# Designing a minibinder for an archaeal phosphoribosyltransferase domain

The target is a phosphoribosyltransferase domain-containing protein from a Nitrososphaeria archaeon.

Target sequence: MYFEDRLDAGEKLAREVERRAGRPTIVLGIPRGGVVVGYVIANRLNARLDVIIARKIGVPGNPELAVAAVAEDGEMAVEEEVATLYGVSQDYIERAAKREAEEIRKRVEKFREGRSLPEMSGEDVLIVDDGLATGTTMVAALKCVKKRLPRRLVAAAPVASMEAVMKVRAIADEVVVLSVPEEFFAIGEFYRDFSQISDEEVVQYLSSLRGGGR

Starting binder sequence: SKESIKEVKDELIEEFKEHIKKYGLDPDDKLFLMIRYVRKFRKILKENGNDDDNSKLFKEFVKELKELV

Here is the predicted structure of the unmutated complex.
Amino acid sequence: MYFEDRLDAGEKLAREVERRAGRPTIVLGIPRGGVVVGYVIANRLNARLDVIIARKIGVPGNPELAVAAVAEDGEMAVEEEVATLYGVSQDYIERAAKREAEEIRKRVEKFREGRSLPEMSGEDVLIVDDGLATGTTMVAALKCVKKRLPRRLVAAAPVASMEAVMKVRAIADEVVVLSVPEEFFAIGEFYRDFSQISDEEVVQYLSSLRGGGR
Amino acid sequence: SKESIKEVKDELIEEFKEHIKKYGLDPDDKLFLMIRYVRKFRKILKENGNDDDNSKLFKEFVKELKELV
Repeated sequence: MYFEDRLDAGEKLAREVERRAGRPTIVLGIPRGGVVVGYVIANRLNARLDVIIARKIGVPGNPELAVAAVAEDGEMAVEEEVATLYGVSQDYIERAAKREAEEIRKRVEKFREGRSLPEMSGEDVLIVDDGLATGTTMVAALKCVKKRLPRRLVAAAPVASMEAVMKVRAIADEVVVLSVPEEFFAIGEFYRDFSQISDEEVVQYLSSLRGGGR
Repeated sequence: SKESIKEVKDELIEEFKEHIKKYGLDPDDKLFLMIRYVRKFRKILKENGNDDDNSKLFKEFVKELKELV
């Protein structure tokens, strides 16, 4: 399956979410691309839209090579094979996660105006990203949200690796993915337009539903 | 054979390079792909014995992939 852009992917994913999991009451997008997909789903299915912040932790000396992810409440997901291959200790990962707290706080301020995550007890919650390669950021986000005792917790993405689906299924109540390709090298290969999304665009998507979502 | 396994290693390295070039992979995508190739070669070595030469080939393979990531 191949998408024109994140809006097109969101339209197709919204239909599959409704068919397989029903209408969520809350959609949480993982910034930045996941908020675009989440906007479409929330708008189509008449749900509230918010963010869930999870940040990658890099191997020592190379922040671009992710060994783990940490969510805004400190829940972590570790890529154990990467940790083994690069000799990364759990102690290092824990310290690096604590250092991410300031950047998480800045993102909460920017995207959520400093507010706490919405009340989720008894709610039908969907967490969405624009694709799942390792699934590590989604796993961290799922752990964070699961502790808030939603009635149902659904994970969704237009495209995912089988590896990511298996990890996510262990935590979420349902996993909705449009495509799980046998050959998966990068999320962007499944999009004609996979341009970077600015922070300002994320804020605009979020504010458009806060003012109109009723 | 050892020569056959070394040829497979070299073929997998070239295939990895081809995928990086074709898709313009960023560092995390390269890392994801590297892990898949590490798993693939480990399986091939397991099917062809577990000796010192295979251990050296595996370490060499991982080193080569890391240099490309």

Every structure and every effect on binding described here is a computational prediction, not a measurement.

## Helix 3 and the binder's tail

Would a V62K variant bind the target more weakly than the starting design, or more strongly? More weakly, the prediction says. V62 sits in the binder's third helix and rests against target L85. Lysine still reaches that leucine, and binder M34 now touches it too, so the contacts don't explain the decline. One possibility is that a compact hydrophobic side chain suits this spot better than a flexible, charged one. The starting sequence remains the working design.

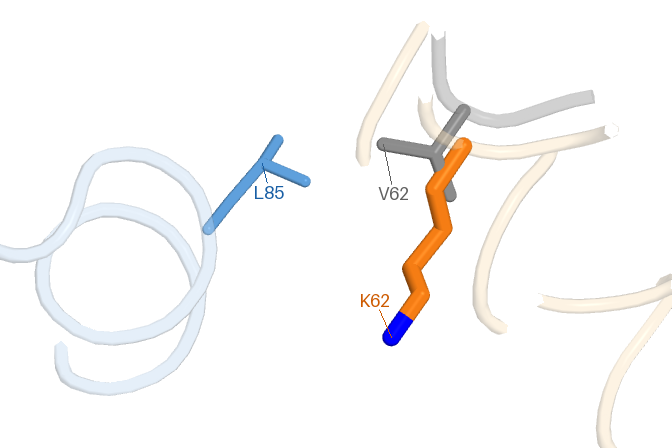
V62K beside target L85, with the old side chain in gray, the new one in orange and target residues in blue. Here and below, any dashes link polar atoms that lie close in one sampled model; a bond that most other predictions lack is treated as absent in the text.

What is your call on V69L: keep, cut or indifferent? Cut, since predicted binding worsens. The binder's last residue meets L65 in a target loop, whether it is valine or the longer leucine. Elsewhere, binder D28 lies closer against target K56 but loses its hydrogen bond to the backbone of target A66, and binder L31 parts from target Y86. The extra bulk may nudge the binder out of position.

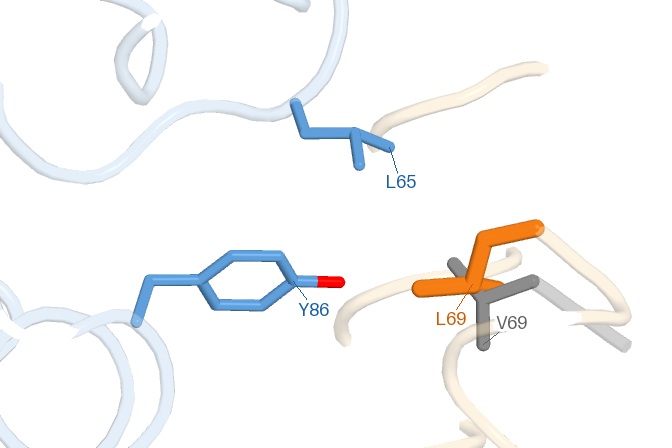
V69L with target L65 and Y86.

## Helix 2 and its neighbors

Is the pair L31I and L33F likely to strengthen binding? No, it is predicted to weaken it, and the working design stays as it is. Both positions are in the binder's second helix. L31 fills a hydrophobic patch made of target L65, V82 and Y86, while isoleucine, which branches closer to the backbone, misses Y86. At position 33, phenylalanine meets target F185 just as leucine does. Binder D28 again moves against target K56 and gives up its hydrogen bond to target A66. A poorer fit at 31 is plausible, but this variant cannot separate the edits.

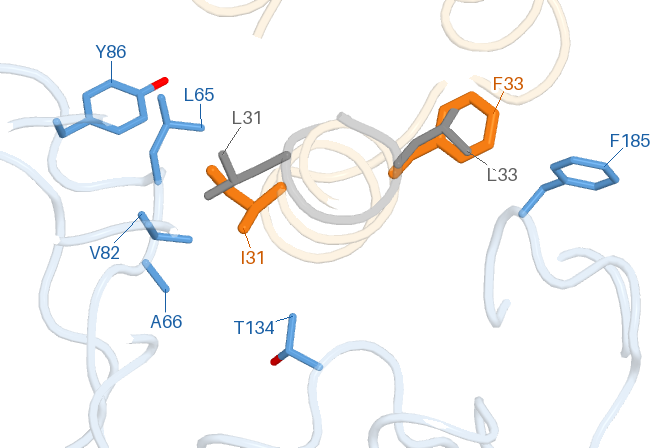
L31I and L33F with target L65, A66, V82, Y86, T134 and F185.

Suppose Y23M and R42H were introduced together. What would happen to binding? It is expected to weaken greatly, so neither edit is kept. The variant cannot be placed reliably on the target, which leaves only the old contacts to reason from. Binder Y23, in the first helix, leans on target F185, and binder R42, in the second, forms a salt bridge with target E81. Histidine is shorter than arginine and mostly uncharged, so it would be a poor substitute in that bridge. Methionine at 23 could also be responsible.

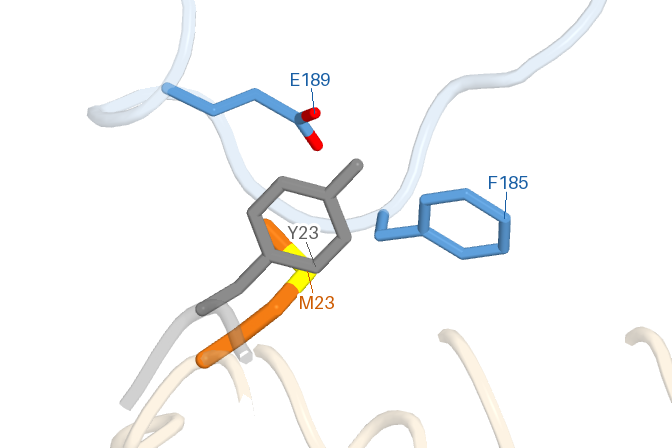
Y23M with target F185 and E189.

Would a variant with Y23F and K66A bind more weakly than the working design, or more strongly? Far more weakly, most likely, and its modelled position is too uncertain to read. Phenylalanine removes only the hydroxyl from the binder ring that faces target F185. Alanine removes most of K66, a third-helix residue that lies along target Y86 and hydrogen bonds to the backbone of target L85. That is the larger chemical change, though neither edit is tested alone. Both are dropped.

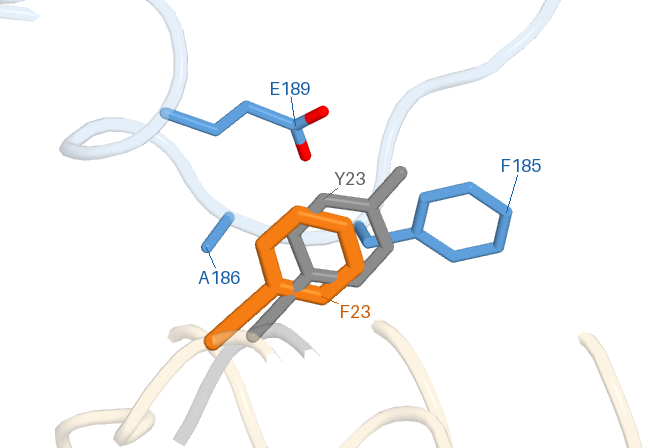
Y23F with target F185, A186 and E189.

How would you call D28M with R36Y: keep, cut or indifferent? Cut, because predicted binding falls sharply and no dependable arrangement of the complex emerges. Both edits remove a charge from the second helix. Binder D28 forms a salt bridge with target K56 and a hydrogen bond to the backbone of target A66. Binder R36 pairs with target E163 and hydrogen bonds to the backbone of target F184. Methionine and tyrosine cannot make salt bridges, so the loss of either pairing, or both, could account for the result.

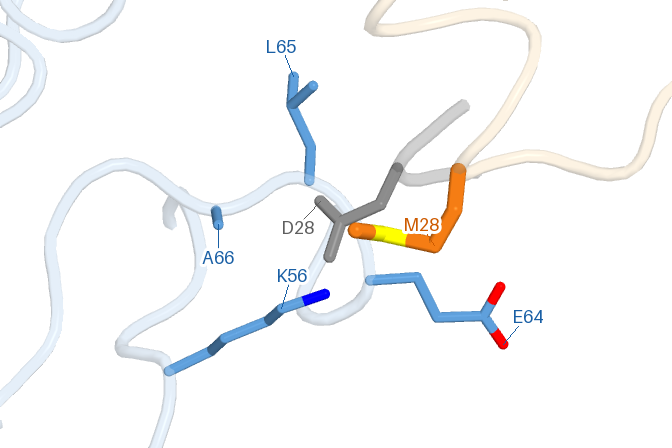
D28M with target K56, E64, L65 and A66.

Are L31F and V62Y together likely to strengthen binding? No, they probably weaken it a great deal, and both are discarded. Binder L31 and V62 meet neighboring parts of the target, the patch around V82 and Y86 and the side chain of L85. Large, rigid rings might crowd this surface, but the model offers no trustworthy placement in which to check that idea.

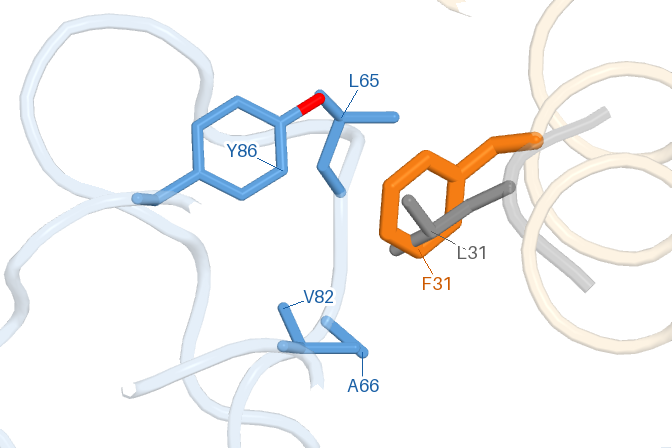
L31F with target L65, A66, V82 and Y86.

## Helix 1 at the target's F185 loop

Suppose Y23L were introduced by itself. What would happen to binding? Probably very little, so the working design keeps its tyrosine. Leucine covers target F185 as tyrosine does, which suggests that neither an aromatic ring nor a hydroxyl is essential here. This makes R42H and K66A the likelier suspects in the earlier pairs, without settling the matter.

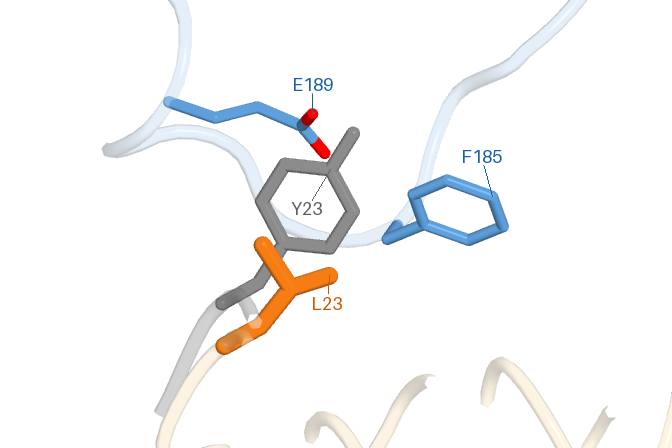
Y23L with target F185 and E189.

Would the Y23H variant bind more weakly than the working design, or more strongly? More strongly, according to the prediction. Histidine preserves the contact with target F185 and also reaches target E189, to which it forms a hydrogen bond. Its ring offers a flat face for the phenylalanine and a nitrogen donor for the glutamate. Neither tyrosine nor leucine makes that bond in the models, so it is a reasonable explanation for the gain. Y23H joins the working design.

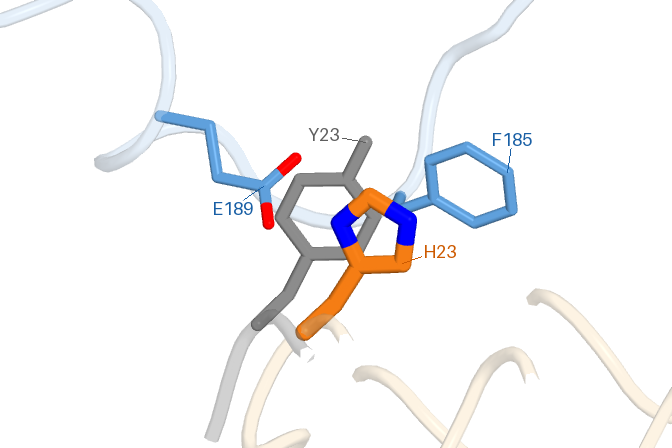
Y23H with target F185 and E189.

## Around target A186, L85 and L65

What is your call on D29E with V62K: keep, cut or indifferent? Keep, as predicted binding improves, and both edits are carried forward. Near the start of the second helix, glutamate touches target A186 as aspartate does. K62 takes over valine's contact with target L85, while binder V38 loses touch with that leucine. These contacts reveal no clear source of the gain. V62K alone fares worse in the starting design, so it is tempting to credit D29E. However, H23 is now present and D29E is never tried alone, so the credit belongs to the pair.

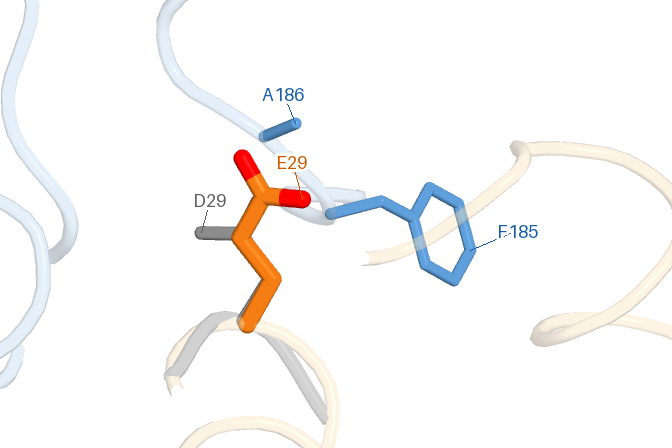
D29E with target F185 and A186.

Is V69L likely to strengthen binding in this updated working design? No, it probably weakens it again, and valine stays. Leucine still meets target L65, and this time no contacts change elsewhere. The hydrogen bond lost in the earlier V69L variant therefore cannot be the whole explanation. The predictions prefer valine in both backgrounds, for a reason the contacts do not show.

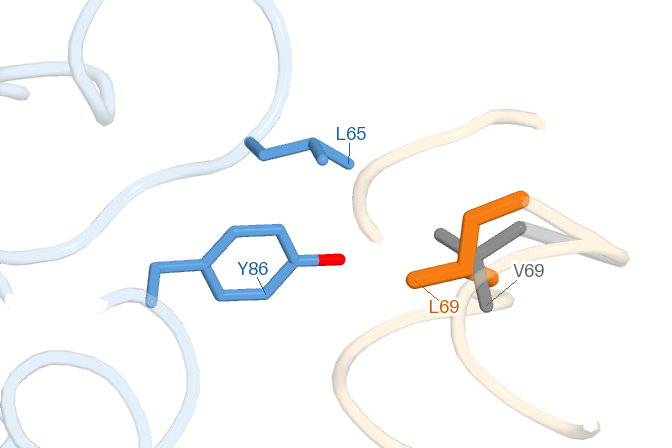
V69L with target L65 and Y86.

## Helix 2 facing target V82 and E163

Suppose I35L were introduced into the binder. What would happen? Predicted binding would hardly change, so isoleucine is retained. Both side chains lie against E81 and V82 on a target helix. They are equal in size and similarly hydrophobic, and this site seems to tolerate either branching pattern.

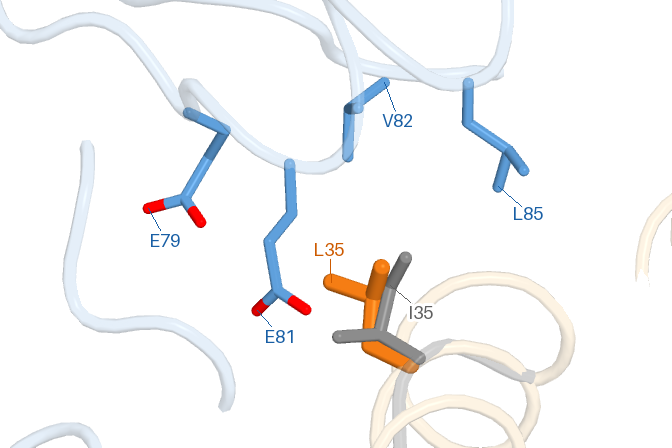
I35L with target E79, E81, V82 and L85.

Would M34F together with I35L bind more weakly than the working design, or more strongly? Much more weakly, the prediction says, and the pair is dropped. In the working design, binder M34 lies against target L85 and Y86. Phenylalanine keeps those partners and adds target V82, while L35 keeps the contacts of isoleucine.

Farther away, the interface rearranges. Binder D28 loses both its salt bridge to target K56 and its hydrogen bond to target A66, and binder D26 pairs with K56 instead. Binder L25 slips from target F185 to A186, which binder H23 now also touches. Since I35L alone is about neutral, M34F is the likely cause, at least in this combination. A rigid ring replacing a flexible methionine may gain local contact while levering the rest of the binder out of place.

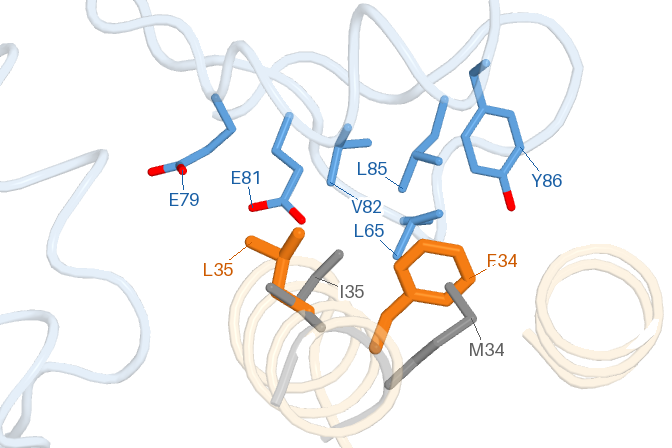
M34F and I35L with target L65, E79, E81, V82, L85 and Y86.

How would you call R36Q: keep, cut or indifferent? Cut, since modelled binding worsens. In the working design, binder R36 forms a salt bridge with target E163, and its backbone hydrogen bond now goes to target E182. Glutamine can still hydrogen bond to E163, but it is shorter and uncharged, and both original interactions disappear. Binder F32 also loses contact with E163. This single edit suggests that arginine's charge and reach matter, in keeping with the earlier variant containing R36Y.

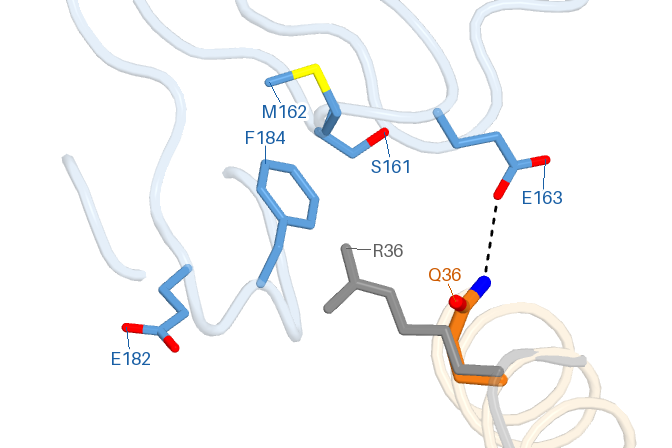
R36Q with target S161, M162, E163, E182 and F184.

## Beside target F185 and A186

Are H19N and E29D together likely to strengthen binding? No, they are probably neutral, and the working design is unchanged. In the binder's first helix, asparagine touches target F185 as histidine does, and the restored aspartate at 29 still meets target A186. Both positions may be tolerant, or the edits may offset each other. Either way, this is further reason not to credit the earlier gain to E29 alone.

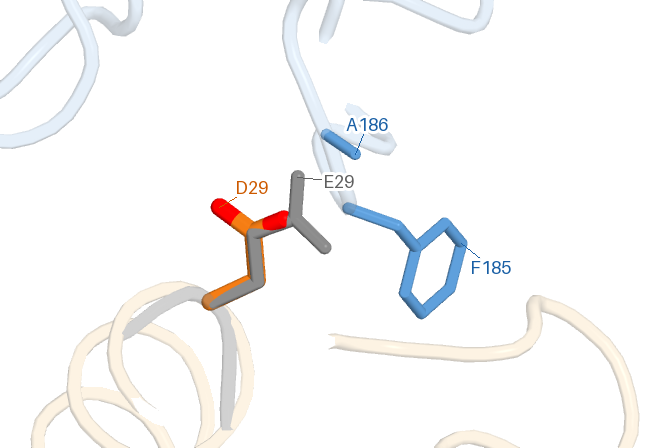
E29D with target F185 and A186.

## The whole interface

The best design carries Y23H, D29E and V62K. It is predicted to bind far better than the starting design, with a confidently modelled interface.

Final binder sequence: SKESIKEVKDELIEEFKEHIKKHGLDPDEKLFLMIRYVRKFRKILKENGNDDDNSKLFKEFKKELKELV

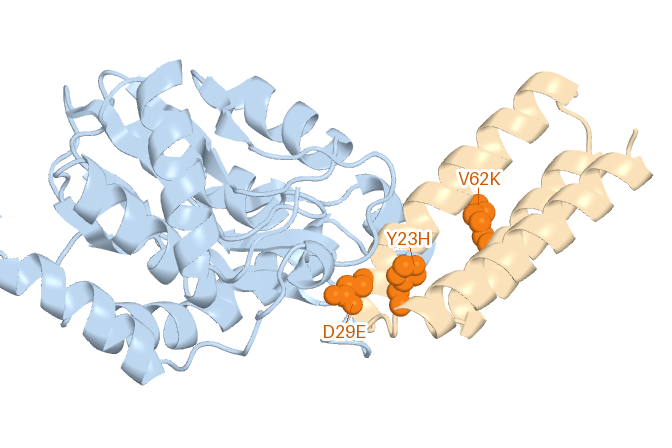
The final complex, with the target in pale blue, the binder in pale orange and side chains that differ from the start as orange spheres.

The predictions favor a binder whose second helix lays hydrophobic side chains across the target. Binder L31, M34 and I35 cover the surface formed by target L65, V82, L85 and Y86, while binder F32 sits among target A133, T134, S161 and F184. Position 35 accepts leucine or isoleucine, and position 69 prefers valine. Variants that put new aromatic rings at 31, 33, 34 or 62 all fare worse, although each carries a second edit.

Around this core, the models favor matched charges: aspartate at binder 28 for target K56, and arginines at binder 36, 39 and 42 for target E163 and E81. The evidence is most direct for R36. Binder K66 is also worth preserving for its hydrogen bond to the L85 backbone, and E29 and K62 are supported as a pair.

At target F185, flanked by binder H19, L25 and L33, the predictions favor histidine at position 23, which covers the ring and hydrogen bonds to target E189. Across the interface, they argue against adding bulk to the hydrophobic contacts or removing charges that already have a partner.